# Reading the interface between a minibinder and a PPC domain

The starting design is a 65-residue helical minibinder that lays its second and third helices across the β-strands of a PPC domain-containing protein from Candidatus Thermoplasmatota.

Target sequence: MSFLGSVRAIALRLSPGQDLLRSIEGAAEARGIRTAFLMGIGGLRVGRLGVFDGKGYTPKEIRPRGEGAVEIASLLGNITVKDGRPFAHVHAVLSNGVEVLAGHLLEGSEVWPTAEIVFLATQGEIGRVRDPELGYFRWDI

Starting design: SDDDEEDDEGLTPEQRLKRAMMRQLRRTRQLFQQLLAERGGNDPDLQAMLAMAEAMLAMLEAQAQ

Computed backbone of the complex, before any changes:
Amino acid sequence: MSFLGSVRAIALRLSPGQDLLRSIEGAAEARGIRTAFLMGIGGLRVGRLGVFDGKGYTPKEIRPRGEGAVEIASLLGNITVKDGRPFAHVHAVLSNGVEVLAGHLLEGSEVWPTAEIVFLATQGEIGRVRDPELGYFRWDI
Amino acid sequence: SDDDEEDDEGLTPEQRLKRAMMRQLRRTRQLFQQLLAERGGNDPDLQAMLAMAEAMLAMLEAQAQ
């Protein structure tokens, strides 16, 4: 079985008002994507992240400081199968120009004015492998 | 010059997208490195994101060869 597998890039654009996390999972399901990396950029009307505080993960919210959007400075994650359906595990760095919040993407993050997502989809299952430079476990690709 | 300039006109839309992703991931890696440096290198969410960005870059660079 190939360790790396072949990879396809599949892009989509999300509309205002969509929940970012649920729309990523829905798009993966609609397109038959069961294993993938993903990345994205765009804006949010409100961002919700789970942030580790030394004891556990606490939900935190970030909102625009003016008329703009919360900027998705970075959005990185993966798609795996959970209970027979695509499940997204996504981290983000969000900014409103004054605050920067990093953490695990939660439901309730509302797209505005748009978000662009690209999946790097594989045909095989994604496992985990130790990063040779950092010792951190990551996807087996 | 390198082979990338000769390949631009022959690239499929998917190949162009992968190249754009690599450029964005390199910028993102630099951002995470800067943020980690500002925080003394001890932010597990940023460490995980940096590692993920590097894994995605390695995968795309292998495909580009």
């Amino acid at each position: 079985m190939s360790f790396l597998g072949s990879v396809r890039a599949i892009a989509l654009r999300l509309s205002p008002g969509q929940d970012l996390l649920r729309s990523i999972e829905g798009a993966a399901e609609a397109r038959g994507i069961r294993t993938a990396f993903l990345m994205g950029i765009g804006g949010l009307r409100v961002g919700r992240l789970g942030v580790f505080d030394g004891k556990g993960y606490t939900p935190k919210e970030i909102r625009p400081r003016g008329e703009g959007a919360v900027e998705i400075a970075s959005l990185l994650g993966n798609i795996t199968v959970k209970d027979g359906r695509p499940f997204a595990h996504v981290h983000a760095v969000l900014s409103n120009g004054v605050e920067v919040l990093a953490g695990h993407l939660l439901e309730g993050s509302e797209v505005w004015p748009t978000a662009e997502i690209v999946f790097l989809a594989t045909q095989g299952e994604i496992g985990r492998v130790r990063d040779p430079e950092l010792g951190y476990f990551r996807w087996d690709i | 010059s390198d082979d990338d300039e000769e390949d631009d006109e022959g690239l499929t839309p998917e190949q162009r997208l992968k190249r754009a992703m690599m450029r964005q991931l390199r910028r993102t890696r630099q951002l995470f490195q800067q943020l980690l440096a500002e925080r003394g290198g001890n932010d597990p969410d940023l460490q995980a994101m940096l590692a993920m960005a590097e894994a995605m870059l390695a995968m795309l660079e292998a495909q580009a060869q």

The binder's Met21, Met49, Met52, Met56 and Met59 cover a largely nonpolar surface that includes target Phe37, Met39, Leu76 and Leu120. At one edge, Glu14 and Lys18 hydrogen-bond to the target's backbone. Throughout, residues belong to the binder unless marked as the target's.

All structures and outcomes here are computed rather than measured, with each effect reflecting how a modelled interface is rated. Each design is compared with the parent sequence, the best one so far.

## 1. Ala55 to Pro and Met56 to Leu

What happens when helix 3 takes Ala55 to Pro and Met56 to Leu?

Predicted affinity falls. Met56 originally lies against target Phe37, Leu38, Met39 and Leu76, but this design cannot be placed reliably, so its contacts are unknown. Proline may disturb the helix, or leucine may fit less well.

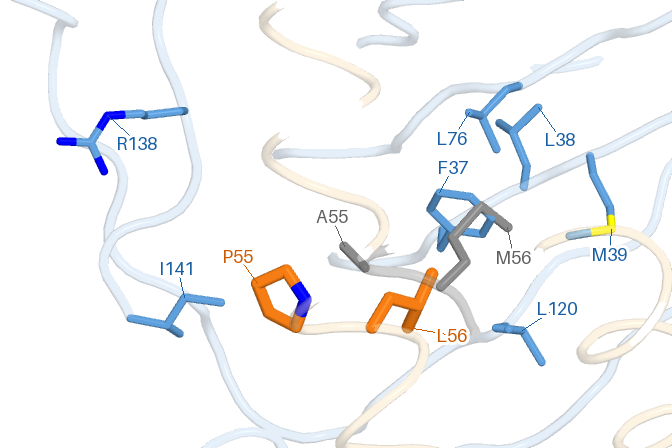
Met56 to Leu and Ala55 to Pro, with old side chains in gray, new ones in orange and target residues, including Phe37, Met39 and Leu76, in blue. Each close-up shows one of several predicted models, with close polar atoms joined by dashes; the description keeps to bonds found in a majority of the models.

## 2. Leu17 to Lys and Leu46 to Trp

How does the binder fare with Leu17 to Lys in helix 2 and Leu46 to Trp in helix 3?

Predicted affinity is lower. In the parent sequence, Leu17 meets target Ala9 and Val118, and Leu46 meets target Ala102. The new binding arrangement is uncertain, but charge in the first nonpolar site or bulk in the second could be responsible.

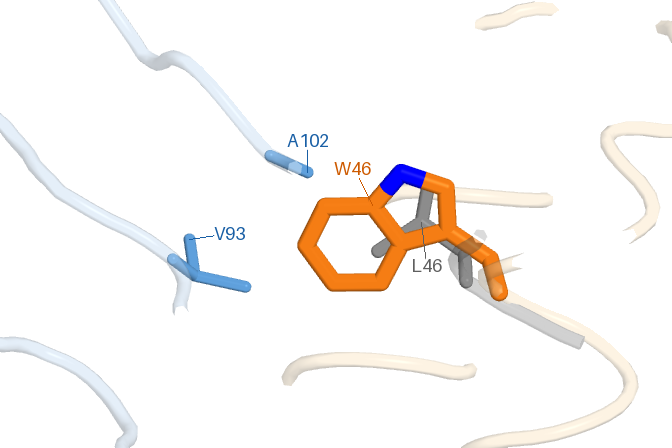
Leu46 to Trp near target Val93 and Ala102, with the variant laid onto the earlier design's pose.

## 3. Lys18 to Ile and Gln24 to Arg

Do Lys18 to Ile and Gln24 to Arg, both in helix 2, make a difference?

Predicted affinity is about the same, and the parent sequence stays. There, Lys18 hydrogen-bonds to the backbone of target Val7 and Gln24 rests on target Met39. Without a dependable model of the new complex, contacts cannot explain the result.

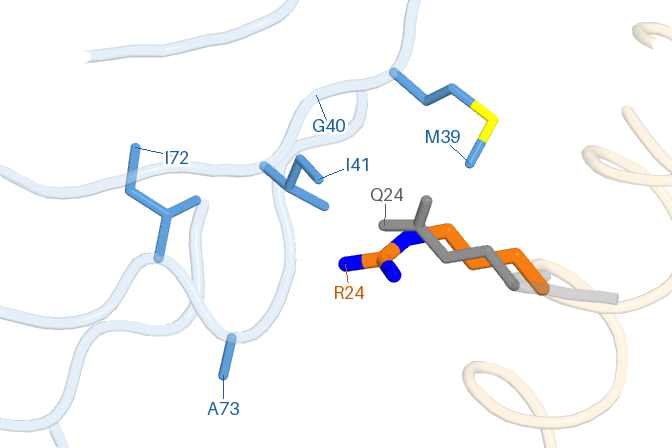
Gln24 to Arg near target Met39, Ile41 and Ala73.

## 4. Phe32 to Leu

What does Phe32 to Leu do in helix 2?

Predicted affinity rises sharply, and this design becomes the parent sequence. Phenylalanine presses against target Ser74, Leu76 and Val93, whereas leucine only grazes the last two. The ring may have been too bulky to let the helices settle, so more contact need not mean a better fit.

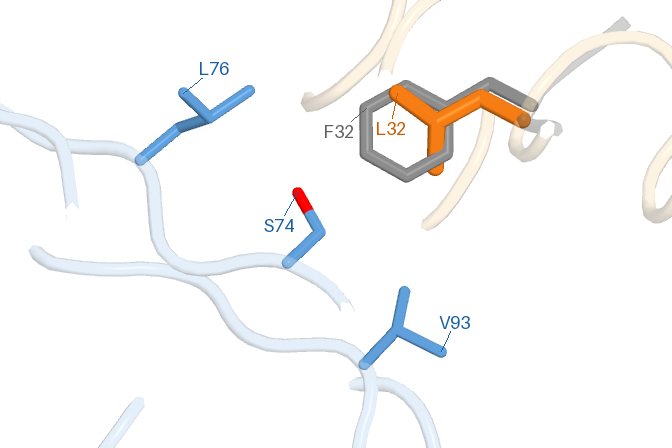
Phe32 to Leu beside target Ser74, Leu76 and Val93.

## 5. Ala55 to Met and Gln63 to Glu

Which way do Ala55 to Met and Gln63 to Glu, in helix 3, move the prediction?

Predicted affinity is higher, and both substitutions are carried forward. Alanine only brushes target Phe37, while the longer Met55 nestles against it and target Met1. Position 63 goes from resting on target Val7 to hydrogen-bonding with its backbone. Lys18, Met56 and Met59 also gain contact with target Val7, Leu120 and Phe3, respectively. Either substitution could account for the gain.

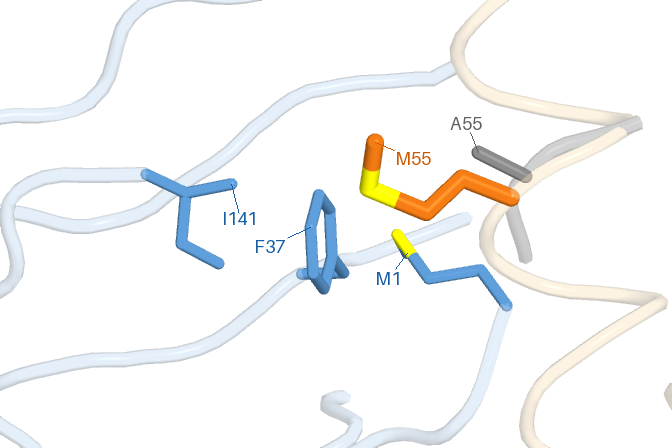
Ala55 to Met with target Met1, Phe37 and Ile141.

## 6. Lys18 to Ile and Leu32 to Phe

What follows from pairing Lys18 to Ile with Leu32 to Phe?

Predicted affinity falls steeply. Isoleucine cannot supply lysine's side-chain hydrogen bond to target Val7, though the new contacts are too uncertain to describe. The restored ring near target Leu76 and Val93 is the likelier cause, given design 4 and the neutral result with Ile18 in design 3.

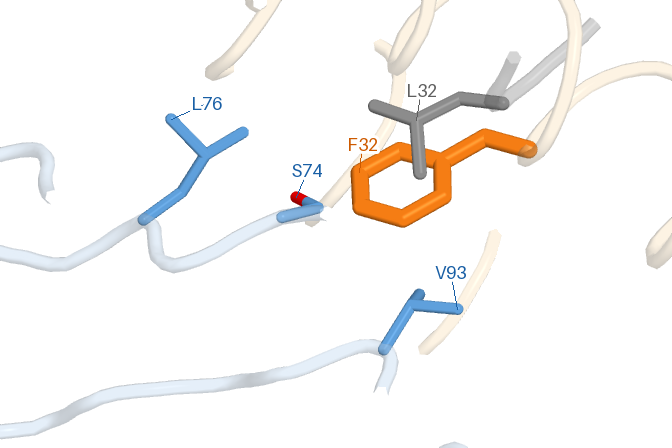
Leu32 to Phe beside target Ser74, Leu76 and Val93.

## 7. Gln33 to Arg

Does adding a positive charge to helix 2 through Gln33 to Arg matter?

Predicted affinity hardly moves, so Gln33 stays. Neither side chain keeps a contact with the target, which probably explains the tolerance right beside the sensitive position 32.

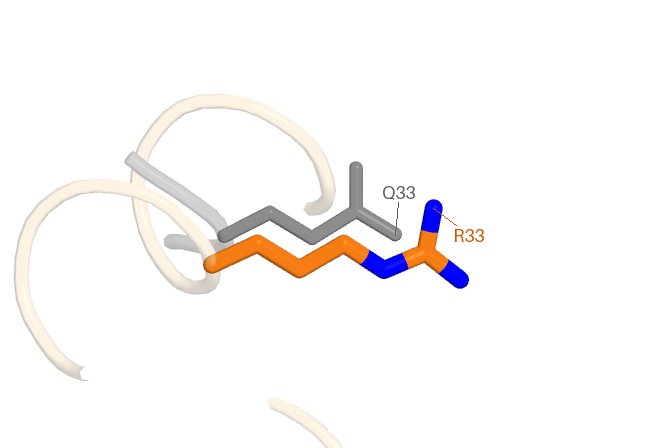
Gln33 to Arg, with no target residue near enough to draw.

## 8. Glu6 to Ala

What about Glu6 to Ala, in the acidic first helix?

Predicted affinity is essentially unchanged, and the substitution is left behind. Position 6 has no lasting contact with the target before or after, so its charge appears to matter little.

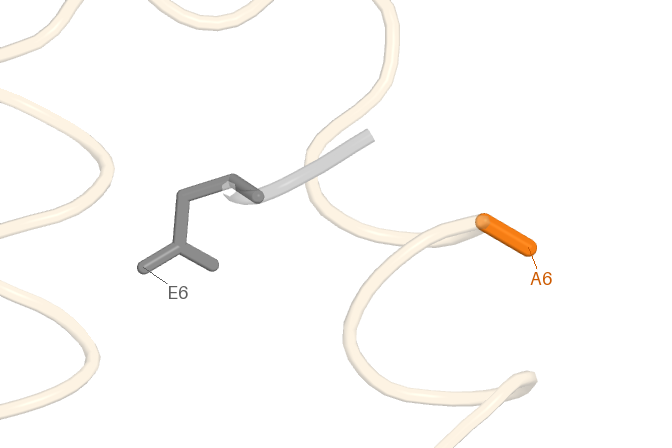
Glu6 to Ala, with the old binder laid onto the new pose and no target residue near enough to draw.

## 9. Glu14 to Ile

How does Glu14 to Ile, early in helix 2, affect the design?

Predicted affinity is far lower. Glu14 lies against target Ala9 and hydrogen-bonds to its backbone, while isoleucine merely skims it. Lys18 also loses its packing against target Val7, although Ala48 gains contact with target Tyr136. This single substitution suggests that the target's backbone here needs a polar partner.

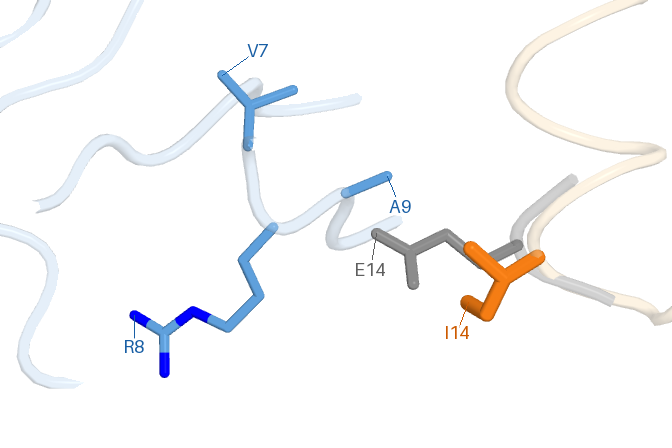
Glu14 to Ile alongside target Val7, Arg8 and Ala9.

## 10. Ala48 to Tyr and Leu60 to Gln

What is the effect of Ala48 to Tyr with Leu60 to Gln in helix 3?

Predicted affinity falls by a wide margin. Tyr48 rests on target His89 and His91, where alanine scarcely reaches the latter. Gln60, however, gives up leucine's contact with target Leu120 and only grazes target Leu4. Packing of Met56 on target Leu120 and Lys18 on target Val7 also disappears. Lost nonpolar cover is a plausible cause, though tyrosine may contribute.

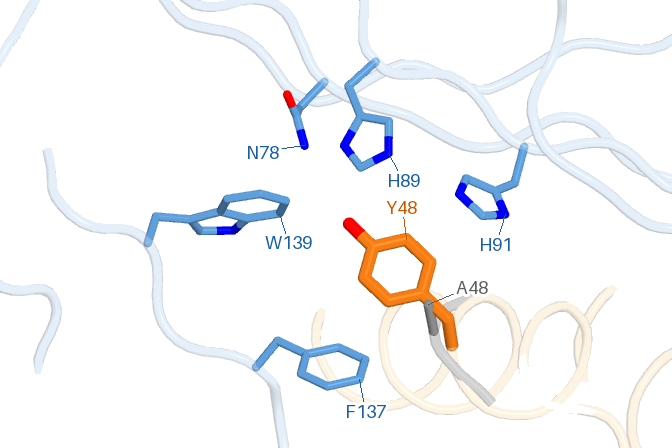
Ala48 to Tyr near target Asn78, His89 and His91.

## 11. Leu31 to Glu

How does helix 2 respond to Leu31 to Glu?

Predicted affinity holds roughly steady, and Leu31 is retained. Glutamate drops leucine's contact with target Ala73, and Met56 loses target Leu120. Neither contact seems essential.

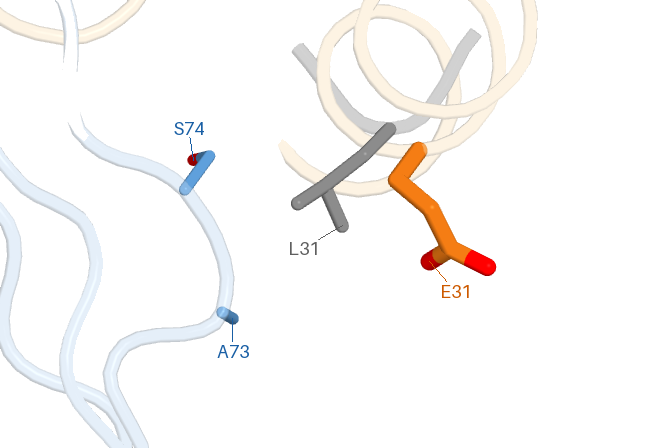
Leu31 to Glu near target Ala73 and Ser74.

## 12. Ala53 to Lys

What comes of Ala53 to Lys, midway along helix 3?

Predicted affinity is lower. Lysine lies against target Leu76, which alanine only just reaches, but Arg39 loses its hydrogen bond to the backbone of target Val100. A long, charged side chain beside this nonpolar surface may shift how the helices sit.

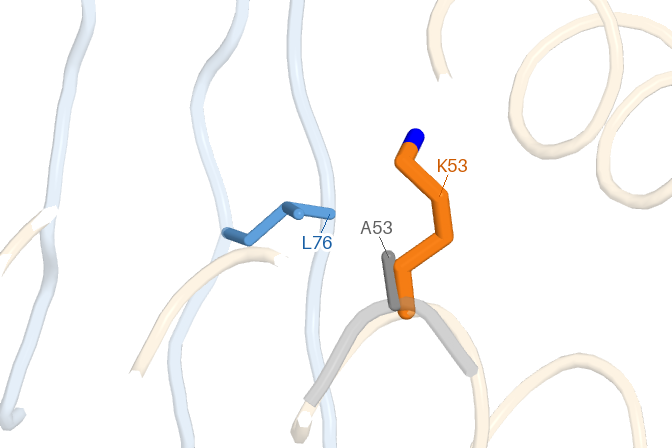
Ala53 to Lys beside target Leu76.

## 13. Glu14 to Asp and Leu17 to Phe

Glu14 to Asp keeps an acid, and Leu17 to Phe keeps a nonpolar group: what results?

Predicted affinity falls. Phe17 preserves leucine's contacts with target Ala9 and Val118, but Asp14 loses the backbone hydrogen bond to target Ala9. Contacts shift elsewhere too, including a new bond from Asp45 to the backbone of target Phe52. Aspartate may simply be too short, consistent with the lost bond in design 9, though phenylalanine's effect is not isolated.

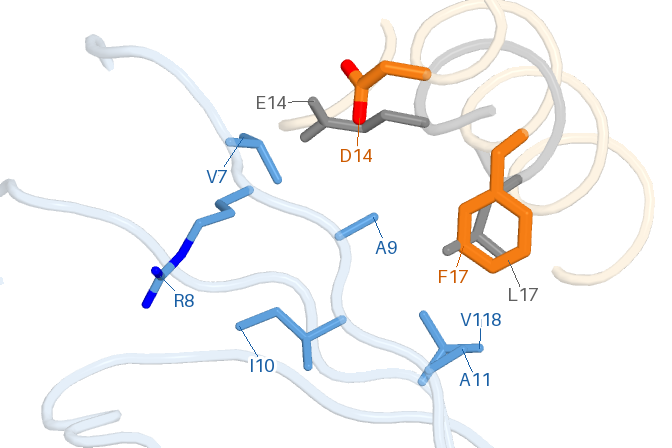
Leu17 to Phe and Glu14 to Asp near target Arg8, Ala9 and Val118.

## 14. Leu32 to Phe and Leu46 to Met

Where does Leu32 to Phe lead when combined with Leu46 to Met?

Predicted affinity is much lower. Phe32 presses on target Ser74 and Val93 in place of leucine's light touch, while Met46 loses the contact with target Ala102. Arg39's bond to target Val100 and Met52's contact with target Phe37 also go. Crowding at position 32 again fits, although Met46 may share the cost.

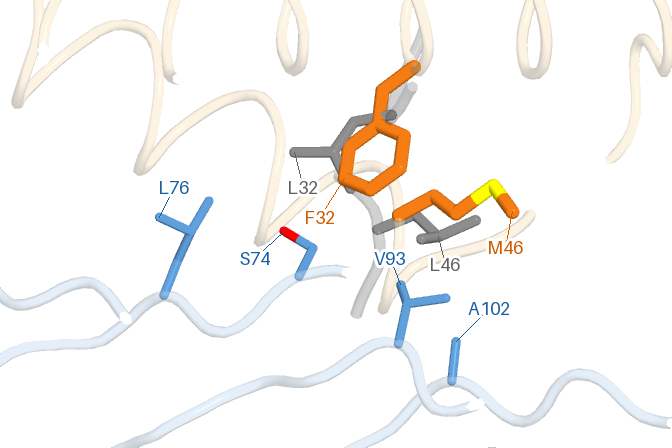
Leu32 to Phe and Leu46 to Met with target Ser74, Leu76, Val93 and Ala102.

## 15. Lys18 to Trp and Met59 to Val

What do Lys18 to Trp in helix 2 and Met59 to Val in helix 3 do together?

Predicted affinity falls heavily. Trp18 covers target Val7, Ala9 and Leu120 but lacks lysine's backbone hydrogen bond, and Glu14 loses its own. Val59 meets target Leu4 instead of target Phe3, Val7 and Phe37. Tryptophan may disrupt the polar contacts at this edge, while valine may lack methionine's reach.

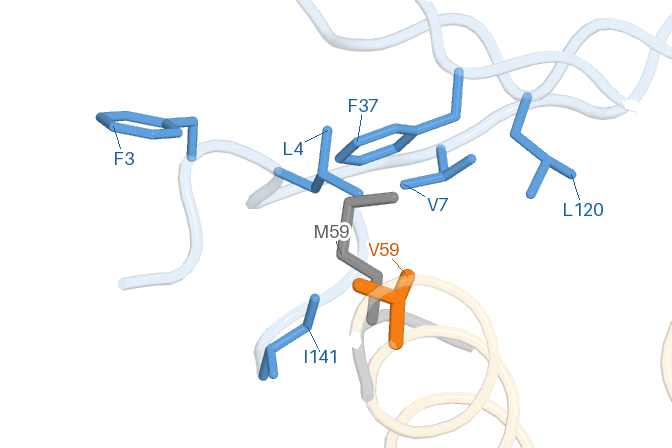
Met59 to Val among target Phe3, Leu4, Val7 and Phe37.

## 16. Met49 to Ile and Met59 to Val

How do Met49 to Ile and Met59 to Val play out in helix 3?

Predicted affinity is lower. Ile49 keeps target Leu76, His91 and Ala92 but loses target Ser74 and Val93, and Val59 loses target Phe3. Other contacts come and go. These shorter, β-branched side chains probably follow the surface less well than flexible methionine, and they are also less suited to helices.

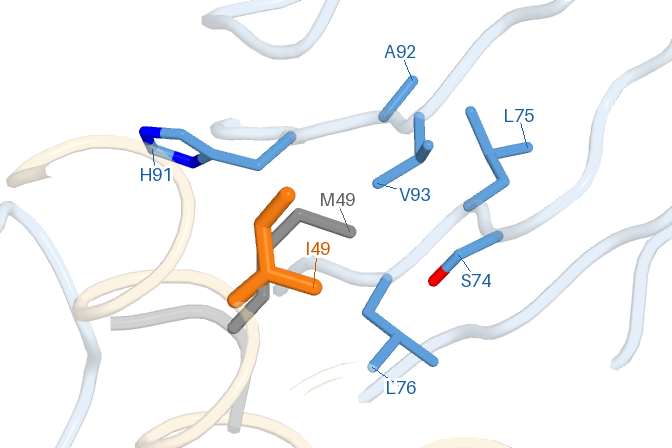
Met49 to Ile with target Ser74, Leu76, His91 and Val93.

## 17. Thr28 to Met and Met55 to Pro

What happens with Thr28 to Met in helix 2 and Met55 to Pro in helix 3?

Predicted affinity falls. Met28 lies against target Met39, Ser74 and Leu76, where threonine only brushes the last two. Pro55 keeps target Phe37 but loses target Met1, and Met52 loses target Phe37. Proline may strain the helix, as suspected in design 1, so the effect of Met28 alone is unknown.

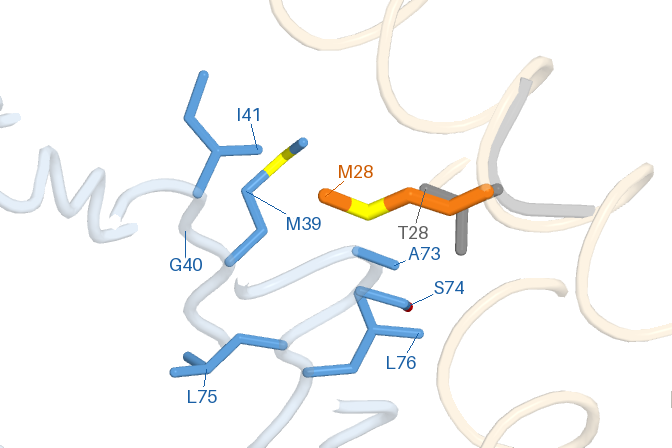
Thr28 to Met near target Met39, Ser74 and Leu76.

## 18. Thr28 to Asp and Ala62 to Glu

How does the binder fare with two added acids, Thr28 to Asp and Ala62 to Glu?

Predicted affinity rises, and both join the parent sequence. Asp28 turns threonine's glancing contact with target Ser74 into close packing and a hydrogen bond. Near the end of helix 3, Glu62 just reaches target Phe3, where alanine has no stable contact. Pairing a carboxylate with serine's hydroxyl is the likelier benefit, though the substitutions are not tested separately.

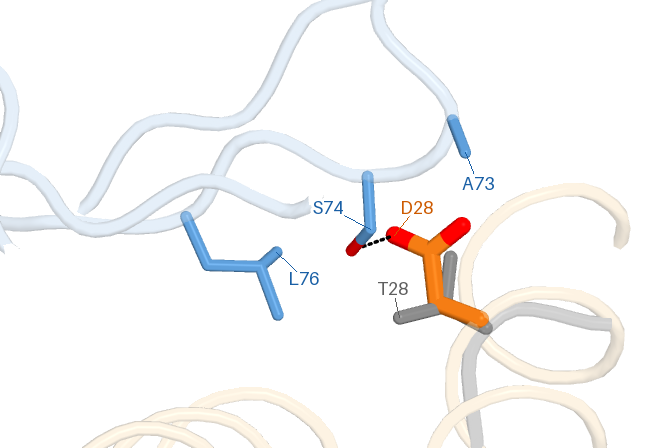
Thr28 to Asp beside target Ala73, Ser74 and Leu76.

## 19. Ala48 to Pro and Glu62 to Arg

What do Ala48 to Pro and Glu62 to Arg do at opposite ends of helix 3?

Predicted affinity stays about level, and neither is kept. Pro48 loses alanine's faint contact with target His91, Arg62 skims target Phe3 as glutamate does, and Leu17 loses target Ala11. The charge at position 62 seems unimportant, and proline may be easier to accommodate early in the helix than at position 55.

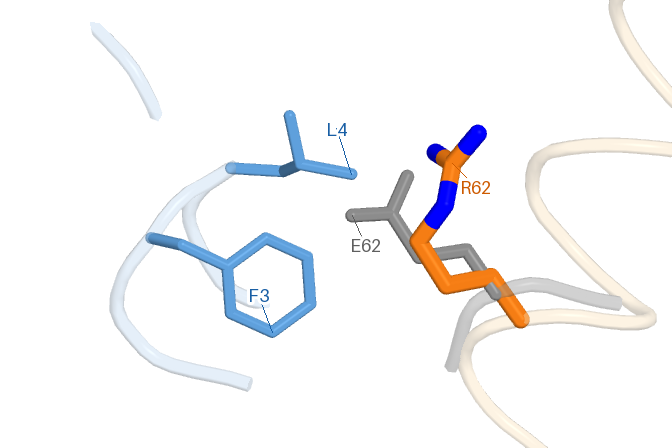
Glu62 to Arg near target Phe3 and Leu4.

## What this target wants from a binder

Design 18 is the best overall, with predicted affinity far higher than the starting design's and a confidently modelled interface. It carries Thr28 to Asp, Phe32 to Leu, Ala55 to Met, Ala62 to Glu and Gln63 to Glu.

Final design: SDDDEEDDEGLTPEQRLKRAMMRQLRRDRQLLQQLLAERGGNDPDLQAMLAMAEMMLAMLEEEAQ

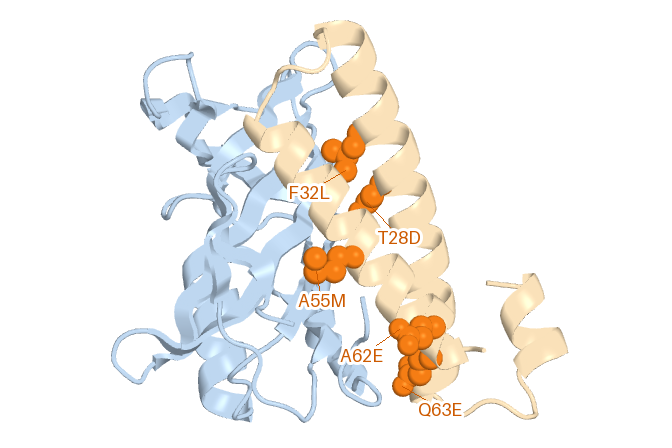
The whole final complex, with the target in pale blue, the binder in pale orange and side chains that differ from the start as orange spheres.

The predictions favor a flexible, nonpolar center. Met21, Met49, Met52, Met55, Met56 and Met59, supported by Leu17, Leu25, Leu46 and Leu60, cover the surface around target Phe37, Met39, Leu76, Ala102, Val118 and Leu120. At position 32, leucine is strongly preferred to phenylalanine.

Around that center, they favor polar side chains that can reach a partner. Glu14 has the clearest support, bonding to the backbone of target Ala9 and, in the final model, forming a salt bridge with target Arg8. Asp28 bonds to target Ser74, Lys18 and Glu63 to the backbone of target Val7, and Arg39 to that of target Val100. Positions 6, 31, 33 and 62 appear more forgiving.

The predictions argue against phenylalanine at 32, lysine at 53 and losing the hydrogen bond at 14. Less certainly, because the evidence comes from paired substitutions, they also disfavor proline at 55, β-branched residues at 49 and 59, and charged or polar replacements for Leu17 and Leu60.